The surface this nanobody covers on its target, a DUF3471 domain-containing protein from Sphingomonadales, is built from two neighboring pieces. One runs through a pair of prolines into a short helix bearing alanine and valine. The other is the end of a strand and the turn that follows it, with a lysine and two leucines.

Target sequence: MTIGRIFASMLLASVPMTGIAQTAEVTVPPAVLVGYAGTYQTEGPAVTVKLGLDGSFTIAPGMQEPRALRAKSDTEFTVEGTPMRVVFHPKDGKTDSLTIYRGERELHGTRVSK

Starting nanobody: QVQLVESGGGLVQAGGSLRLSCAASGFTSSILTMGWYRQAPGKEREFVAAIYWKGGVTSYADSVKGRFTISRDNAKNTVYLQMNSLKPEDTAVYYCAVILYDDDDGSDQQIYWGQGTQVTVSS

In silico complex, binder last:
């Protein structure tokens, strides 16, 4: 299995088998996460992405309870407690869109300008 | 205006240590995080370490875990990076960054960058 993780903004490596606890856990820098935060209008509800004061990173559809986003890469996250994935689409240091996947369905979110 | 004053860079032999400091001022907003990023010649800027101000949660790039330690002095709005066991591969310009927010739920987040301090690790 080749390492398919992005190295541009963080030094992620595959888990080495050294006999101590090791992690394939992806660390996404705060500078990247802050760029993803905001509200995105989808074909369904608007979703709000937030970087919390404690470092939590969450998504909330409409006014519903926020759910944790767990990083798989600098751009791809799973939504805790659901089968959904969220992919952000940064371009030139700005992120104006995301895609939410649930099985074969996709919702496309565009950043609200306010 | 937000200002970030970095210090502590310099020339050191491999295996040595340096301690970087960065003091943030010029704002009435609250600090969400402070952290360090670095850029070597011909490479993109990469993450080194960050600390979330309210709870003190830290985050590190894999390449520096166990060698670098980030810490803060809340009263001085200052972040430190203790860099031990330095390698030639750590040679870069190190940039301090602060993310500020304006209200209790952490909205209106803005990132500001320092001018950078050179760290050179000779073999």
């Amino acid at each position: 299995m080749t390492i398919g993780r992005i190295f541009a903004s963080m030094l992620l490596a595959s888990v080495p088998m050294t006999g101590i606890a090791q992690t394939a856990e992806v660390t996404v820098p705060p500078a990247v996460l802050v760029g993803y935060a905001g509200t995105y209008q989808t074909e369904g509800p608007a979703v709000t992405v937030k970087l919390g004061l404690d470092g939590s990173f969450t998504i909330a559809p409409g006014m519903q309870e926020p759910r944790a986003l767990r990083a798989k890469s600098d751009t791809e996250f799973t939504v805790e407690g659901t089968p959904m994935r969220v992919v952000f689409h940064p371009k030139d240091g700005k992120t104006d869109s995301l895609t939410i996947y649930r099985g074969e369905r996709e919702l496309h979110g565009t950043r609200v300008s306010k | 205006q937000v200002q970030l004053v970095e210090s502590g860079g310099g020339l050191v032999q491999a295996g040595g240590s340096l301690r970087l400091s960065c003091a943030a001022s010029g704002f009435t907003s609250s600090i969400l995080t402070m952290g360090w990023y670095r850029q070597a010649p011909g490479k993109e800027r990469e993450f080194v370490a960050a600390i979330y101000w309210k709870g003190g949660v830290t985050s590190y790039a894999d390449s520096v875990k166990g060698r670098f330690t980030i810490s803060r002095d809340n009263a001085k709005n200052t972040v430190y990076l203790q860099m031990n066991s330095l390698k030639p591969e750590d040679t870069a310009v190190y940039y301090c960054a602060v993310i500020l927010y304006d209200d209790d739920d952490g909205s209106d987040q803005q990132i500001y960058w320092g001018q950078g301090t050179q760290v050179t690790v000779s073999s």

Residues are numbered sequentially along each chain, not by an antibody scheme. At the start, the binder's framework residues Y37, F47 and W113 gather around the target's P29, P30 and A31, while its CDR loops reach from that helix across to the target's L51 and L53. All structures and binding changes here come from a computer model's assessment of each variant's interface, and none has been measured.

Does D104N make the nanobody less effective at binding the target? No, it is predicted to be about equally effective. D104, in CDR3, only grazes the target's L53, and the neutral asparagine makes no consistent contact. The binder shifts its pose, but the negative charge seems to matter little. The starting design stays.

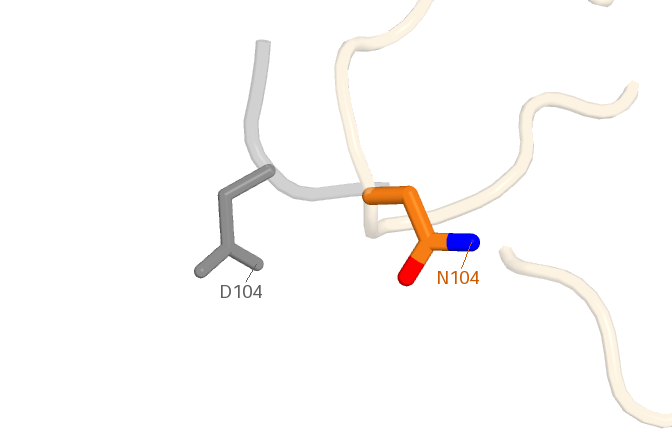
D104N, with the old binder laid onto the new pose, the old side chain gray and the new one orange; target residues are blue in close-ups, but none is near enough to appear here. Each close-up shows one of several predicted models, with close polar atoms joined by dashes; the description keeps to bonds found in a majority of the models.

What is the net effect of Y52M, in CDR2? A large predicted loss of binding. The tyrosine lies against the target's P30, L51, D54 and G55, bridging both pieces of the site. With methionine, the model cannot place the binder with confidence. A thin, flexible chain is probably a poor substitute for a broad ring, and the tyrosine stays.

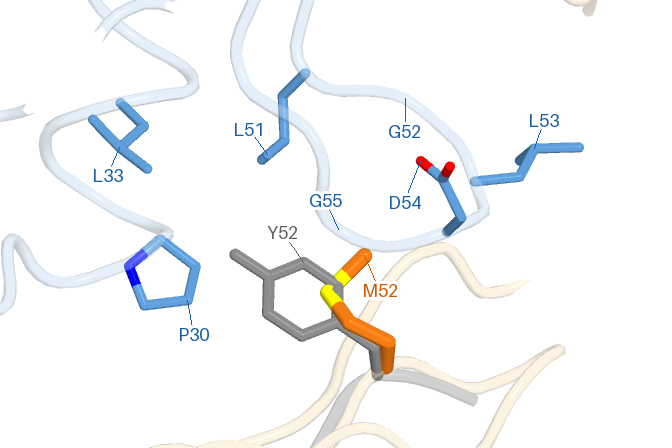
Y52M among target residues including P30, L51, D54 and G55.

Does the I99V variant retain, exceed or fall short of the binding of the best design so far? It is predicted to fall short. I99, in CDR3, rests on the target's P30 and V34. Valine, one carbon smaller, reaches only V34, and the binder's Q109 loses its own contact with V34. Isoleucine's extra reach appears useful against this helix, so valine is dropped.

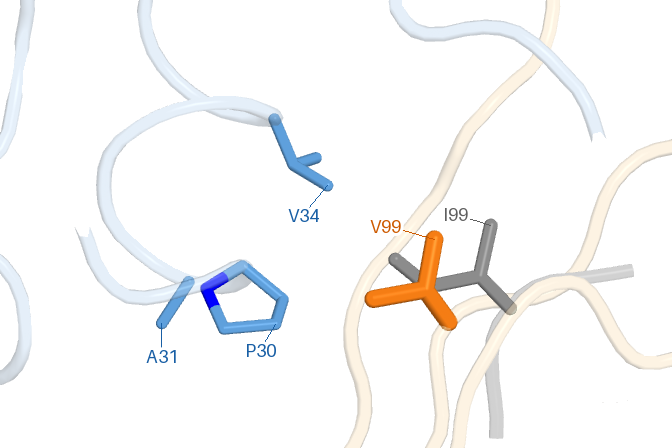
I99V beside the target's P30, A31 and V34.

Is binding lower or higher after S59W? Much lower, by prediction. This CDR2 serine just brushes the target's T27, and with tryptophan no reliable binding arrangement emerges. The double ring may be too large for the space, and it is not kept.

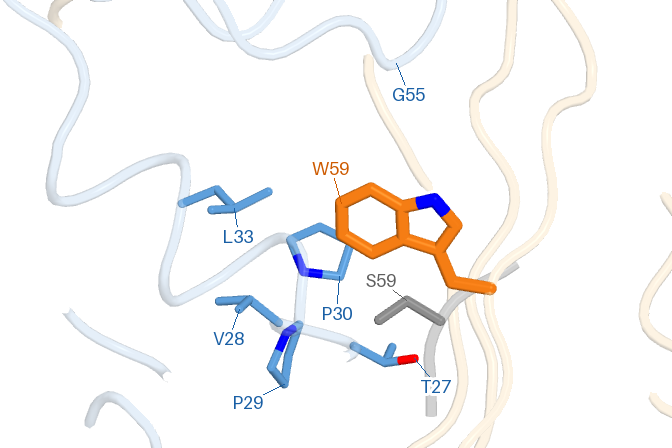
S59W with the target's T27 through P30, L33 and G55.

How does the T33F variant compare with the best design so far? Its predicted affinity falls far short. T33, in CDR1, sits lightly by the target's P30. Phenylalanine presses on both P30 and A31, but the binder moves. Its I99 gains contact with the target's A31, and its D105 forms a backbone hydrogen bond with the target's G38. Meanwhile, the binder's Y37 loses its packing on P29 and A31 and its hydrogen bond to the A31 backbone. The ring seems to lever the framework away, and the mutation is discarded.

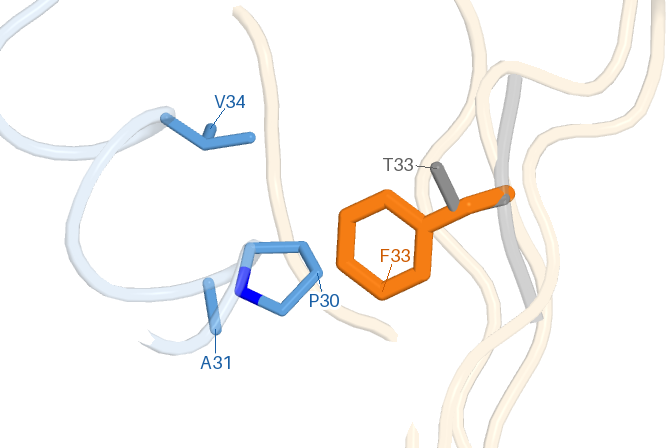
T33F next to the target's P30, A31 and V34.

Gain, loss or no change from S59L? A predicted gain. Where serine hardly reaches the target's T27, leucine packs against both T27 and P30, and the binder's T33 also settles onto P30. A medium-sized hydrophobic side chain plausibly suits the threonine methyl group and the proline ring. S59L is carried forward.

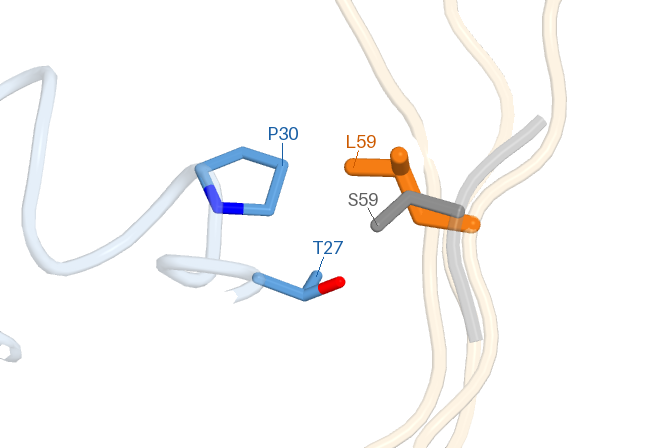
S59L with the target's T27 and P30.

Does T33H weaken the binder? Yes, predicted binding is far weaker. Histidine lies against the target's P30 just as threonine now does, but the binder's Y52 loses the target's D54, and its L59 loses T27. As with phenylalanine, extra bulk here seems to be paid for elsewhere. Threonine stays.

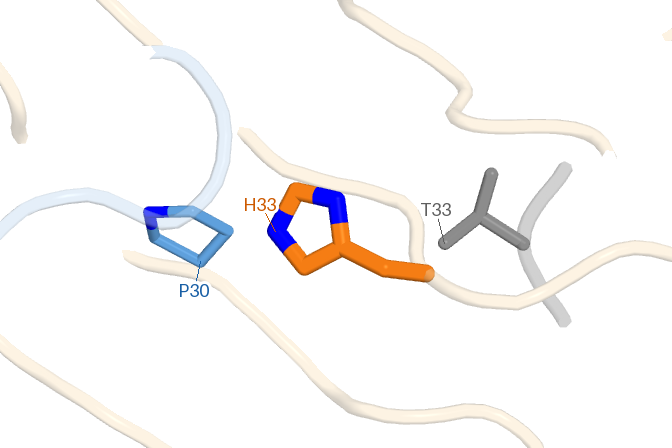
T33H beside the target's P30.

What happens to binding when the best design so far takes on L59F? The model predicts a large loss. Phenylalanine keeps leucine's contact with the target's T27 but gives up P30. Together with the tryptophan result, this suggests that rigid aromatic rings fit this spot poorly. Leucine stays.

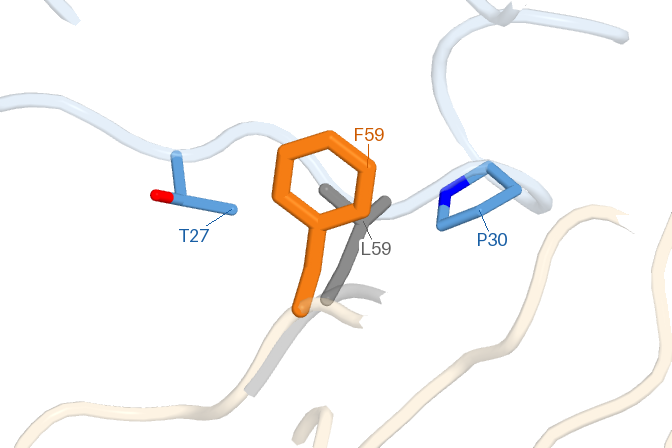
L59F with the target's T27 and P30.

Does the Y101K variant match, beat or trail the best design so far? It trails far behind in predicted binding. Both side chains at this CDR3 position touch the target's L53, although with lysine the binder's W113 loses the target's A31. Lysine may cover a leucine less well than a ring does, and it brings a positive charge near the target's K50. The mutation is dropped.

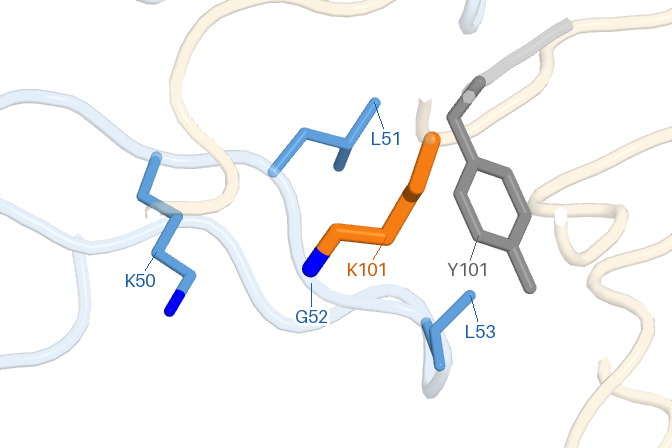
Y101K alongside the target's K50, L51, G52 and L53.

Is binding lower or higher after Y52W? Higher, the model predicts. Tryptophan keeps tyrosine's contacts with the target's P30 and G55, gives up L51 and D54, and adds a hydrogen bond to the backbone of G52. Elsewhere, the binder's Q109 gains packing on the target's L51 and its I111 on V34, while its T33 and L59 ease off P30. The indole offers both a flat face and an NH donor, which may suit a turn with accessible backbone. Y52W joins S59L.

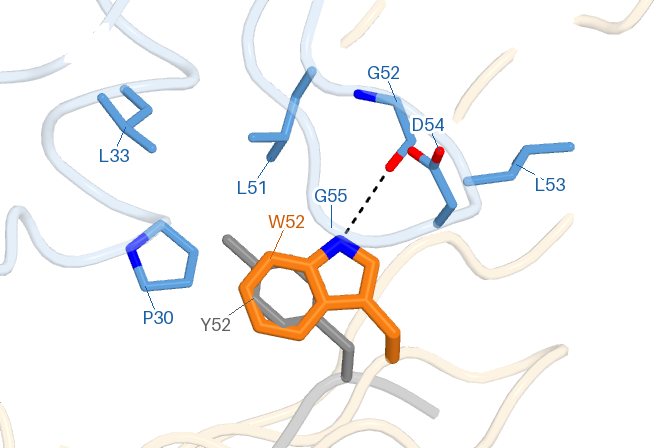
Y52W with the target's P30, L33 and the stretch from L51 to G55.

How does the L59S variant, which restores the original serine, compare with the best design so far? Its predicted affinity is lower. Leucine's packing on the target's T27 fades to a light touch. The binder's W52 picks up the target's L51 but loses P30 and the hydrogen bond to G52, and its Q109 trades packing on L51 for V34. Leucine may therefore help seat the tryptophan, and it stays.

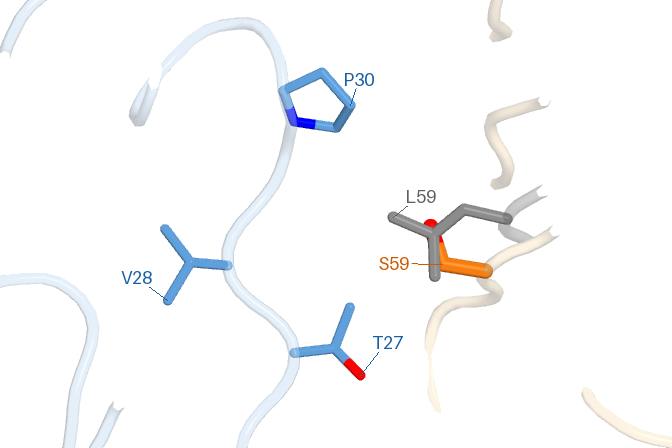
L59S near the target's T27, V28 and P30.

Gain, loss or no change from G106Q? A gain in predicted binding. This CDR3 glycine skims the target's K50, and glutamine skims both K50 and L53. Such faint contacts do not explain the improvement. G106Q is carried forward with S59L and Y52W.

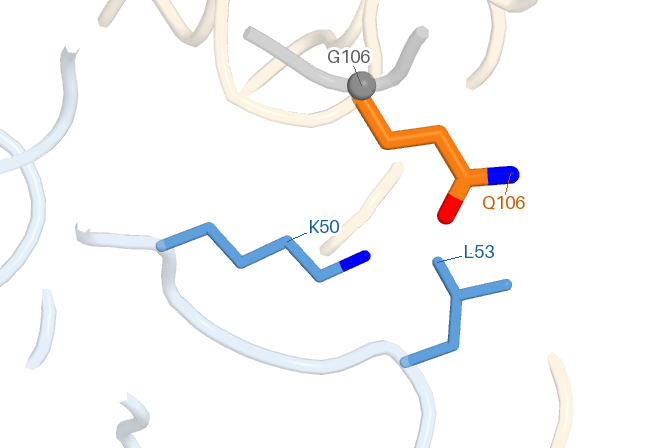
G106Q with the target's K50 and L53.

Does Y101P make the binder less effective? Yes, it is predicted to be far less effective. Tyrosine's contact with the target's L53 disappears, and proline finds no lasting replacement. The binder's W52 also loses its packing on the target's P30 and its hydrogen bond to G52. Like lysine, proline removes the aromatic face, and it may distort CDR3 as well. Tyrosine stays.

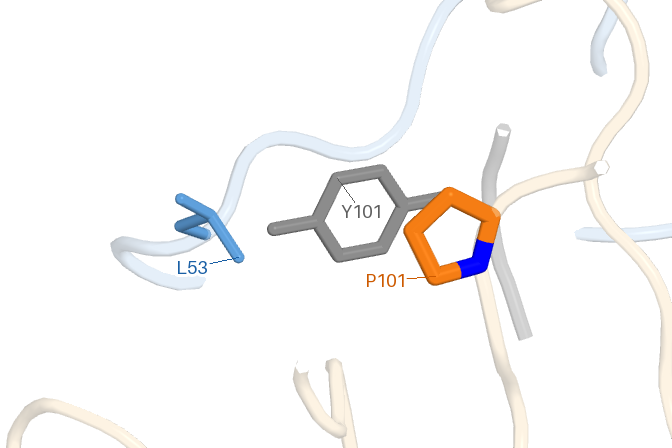
Y101P beside the target's L53.

What is the net effect of D108L? Essentially none on predicted binding. This CDR3 aspartate has no stable contact with the target, while leucine reaches the target's last residue, K114. Touching a chain end outside the main patch apparently adds little, and the mutation is not adopted.

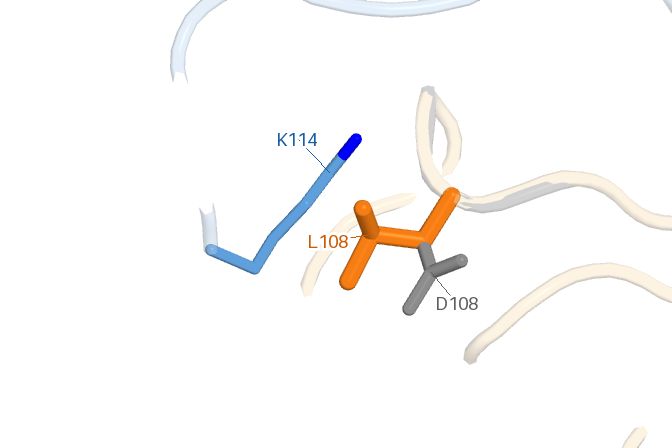
D108L with the target's K114.

Does the Q109L variant retain, exceed or fall short of the binding of the best design so far? It falls short in the prediction. Q109, in CDR3, lies against the target's A37, K50 and L51 and hydrogen bonds to the L51 backbone. Leucine replaces all of this with a contact to V34. The pose changes, with the binder's Y37 gaining the target's P29, its F47 gaining T27 and its I111 losing V34. A leucine side chain cannot form a hydrogen bond, which likely contributes to the loss. Glutamine stays.

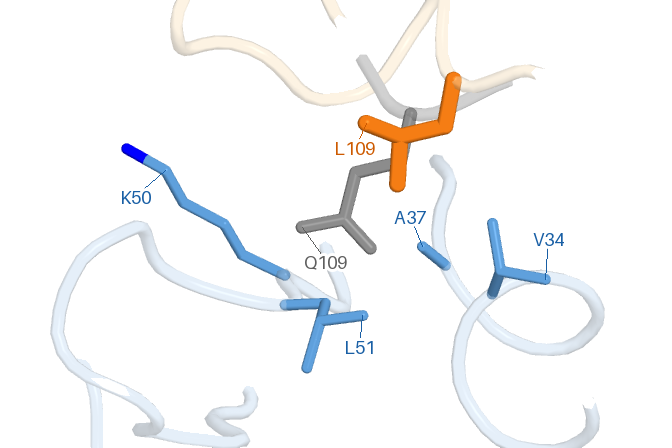
Q109L among the target's V34, A37, K50 and L51.

Is binding lower or higher after I99D? It is predicted to be much lower. Isoleucine covers the target's P30 and V34, whereas the aspartate variant cannot be positioned with any certainty. Burying a charge against nonpolar side chains is costly, a likely reason this fares so poorly. Isoleucine stays.

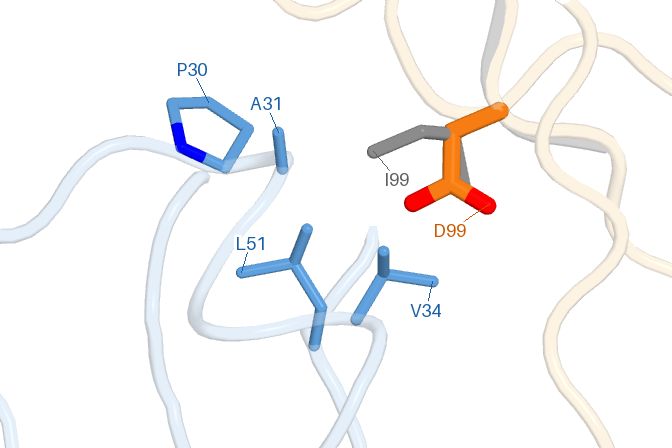
I99D, with the variant laid onto the earlier design's pose, near the target's P30, A31, V34 and L51.

How does the D108N variant compare with the best design so far? It matches it closely in predicted affinity. Neither aspartate nor asparagine holds a contact with the target, and once more the charge at this position seems unimportant. The design is left as it is.

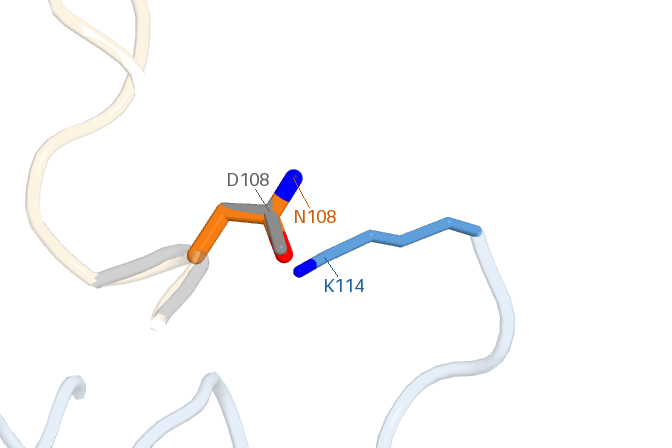
D108N with the target's K114.

Gain, loss or no change from T33M? A large predicted loss. Threonine now only grazes the target's P30, and methionine packs against it. The binder's L59 regains P30 too, but its A50, in CDR2, loses that contact. Even a flexible side chain seems to crowd the space around the proline, so threonine stays.

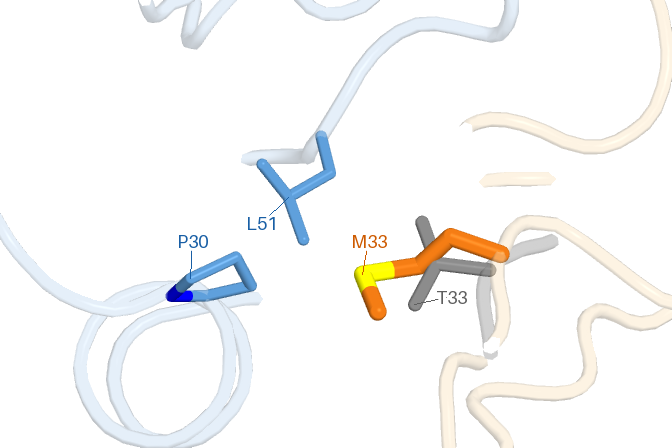
T33M beside the target's P30 and L51.

Does T33R weaken the binder? Yes, predicted binding drops sharply. Threonine's light touch on the target's P30 gives way to a complex the model cannot arrange with confidence. Arginine probably brings the same crowding as the other large replacements, along with a charge next to a nonpolar ring. It is not kept.

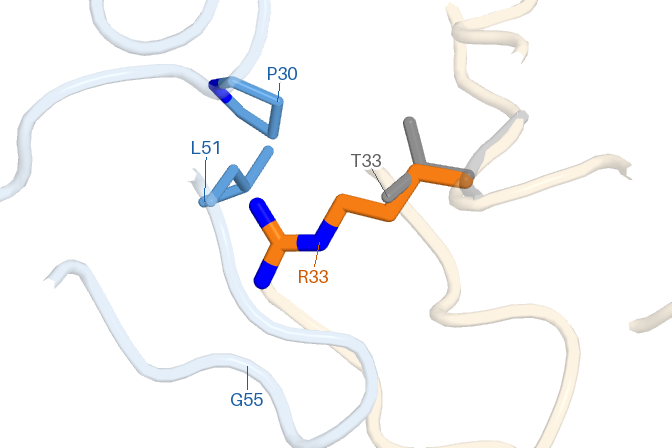
T33R, with the variant laid onto the earlier design's pose, near the target's P30, L51 and G55.

The best design overall carries S59L, Y52W and G106Q. It is predicted to bind far better than the starting nanobody, and its interface is modelled with confidence.

Final nanobody: QVQLVESGGGLVQAGGSLRLSCAASGFTSSILTMGWYRQAPGKEREFVAAIWWKGGVTLYADSVKGRFTISRDNAKNTVYLQMNSLKPEDTAVYYCAVILYDDDDQSDQQIYWGQGTQVTVSS

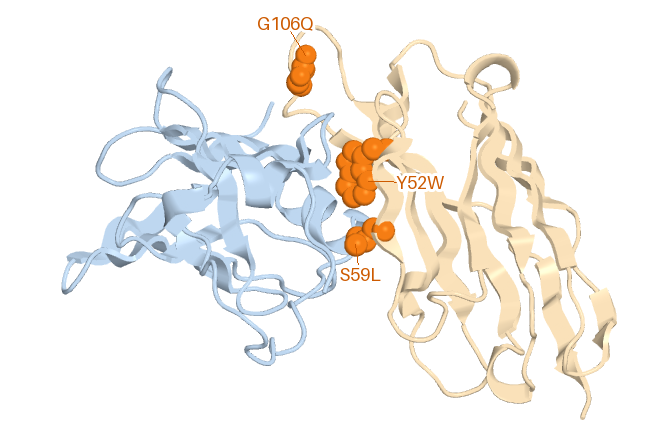
The whole final complex, with the target pale blue, the binder pale orange and the side chains that differ from the start as orange spheres.

For this target, the predictions favor a close, mostly hydrophobic fit around its P30, A31 and V34. The binder supplies that with F47, A50, I99, I111 and W113, plus Y37, which also hydrogen bonds to the A31 backbone. Of these, only position 99 is varied, and isoleucine does better there than the shorter valine or the charged aspartate. Beside the target's T27, binder position 59 does best with leucine, serine appearing too small and aromatic rings too bulky.

Along the target's strand and turn, the predictions favor aromatic faces and hydrogen bonds to the backbone. That means tryptophan at binder position 52, spanning the target's P30 and G55 and bonding to G52, tyrosine at 101 against the target's L53, and glutamine at 109 bonding to the target's L51, which the binder's L32 also touches. Glutamine is preferred to glycine at binder position 106 for reasons the contacts leave open, while the mutations tried at 104 and 108 make little difference.

The changes to avoid, by these predictions, are removing the binder's aromatic rings at 52 or 101, putting charges against the nonpolar patch, and enlarging its T33. A bigger side chain there can touch the target's P30 and still leave the design much worse, apparently because it disturbs the residues already fitted around that proline.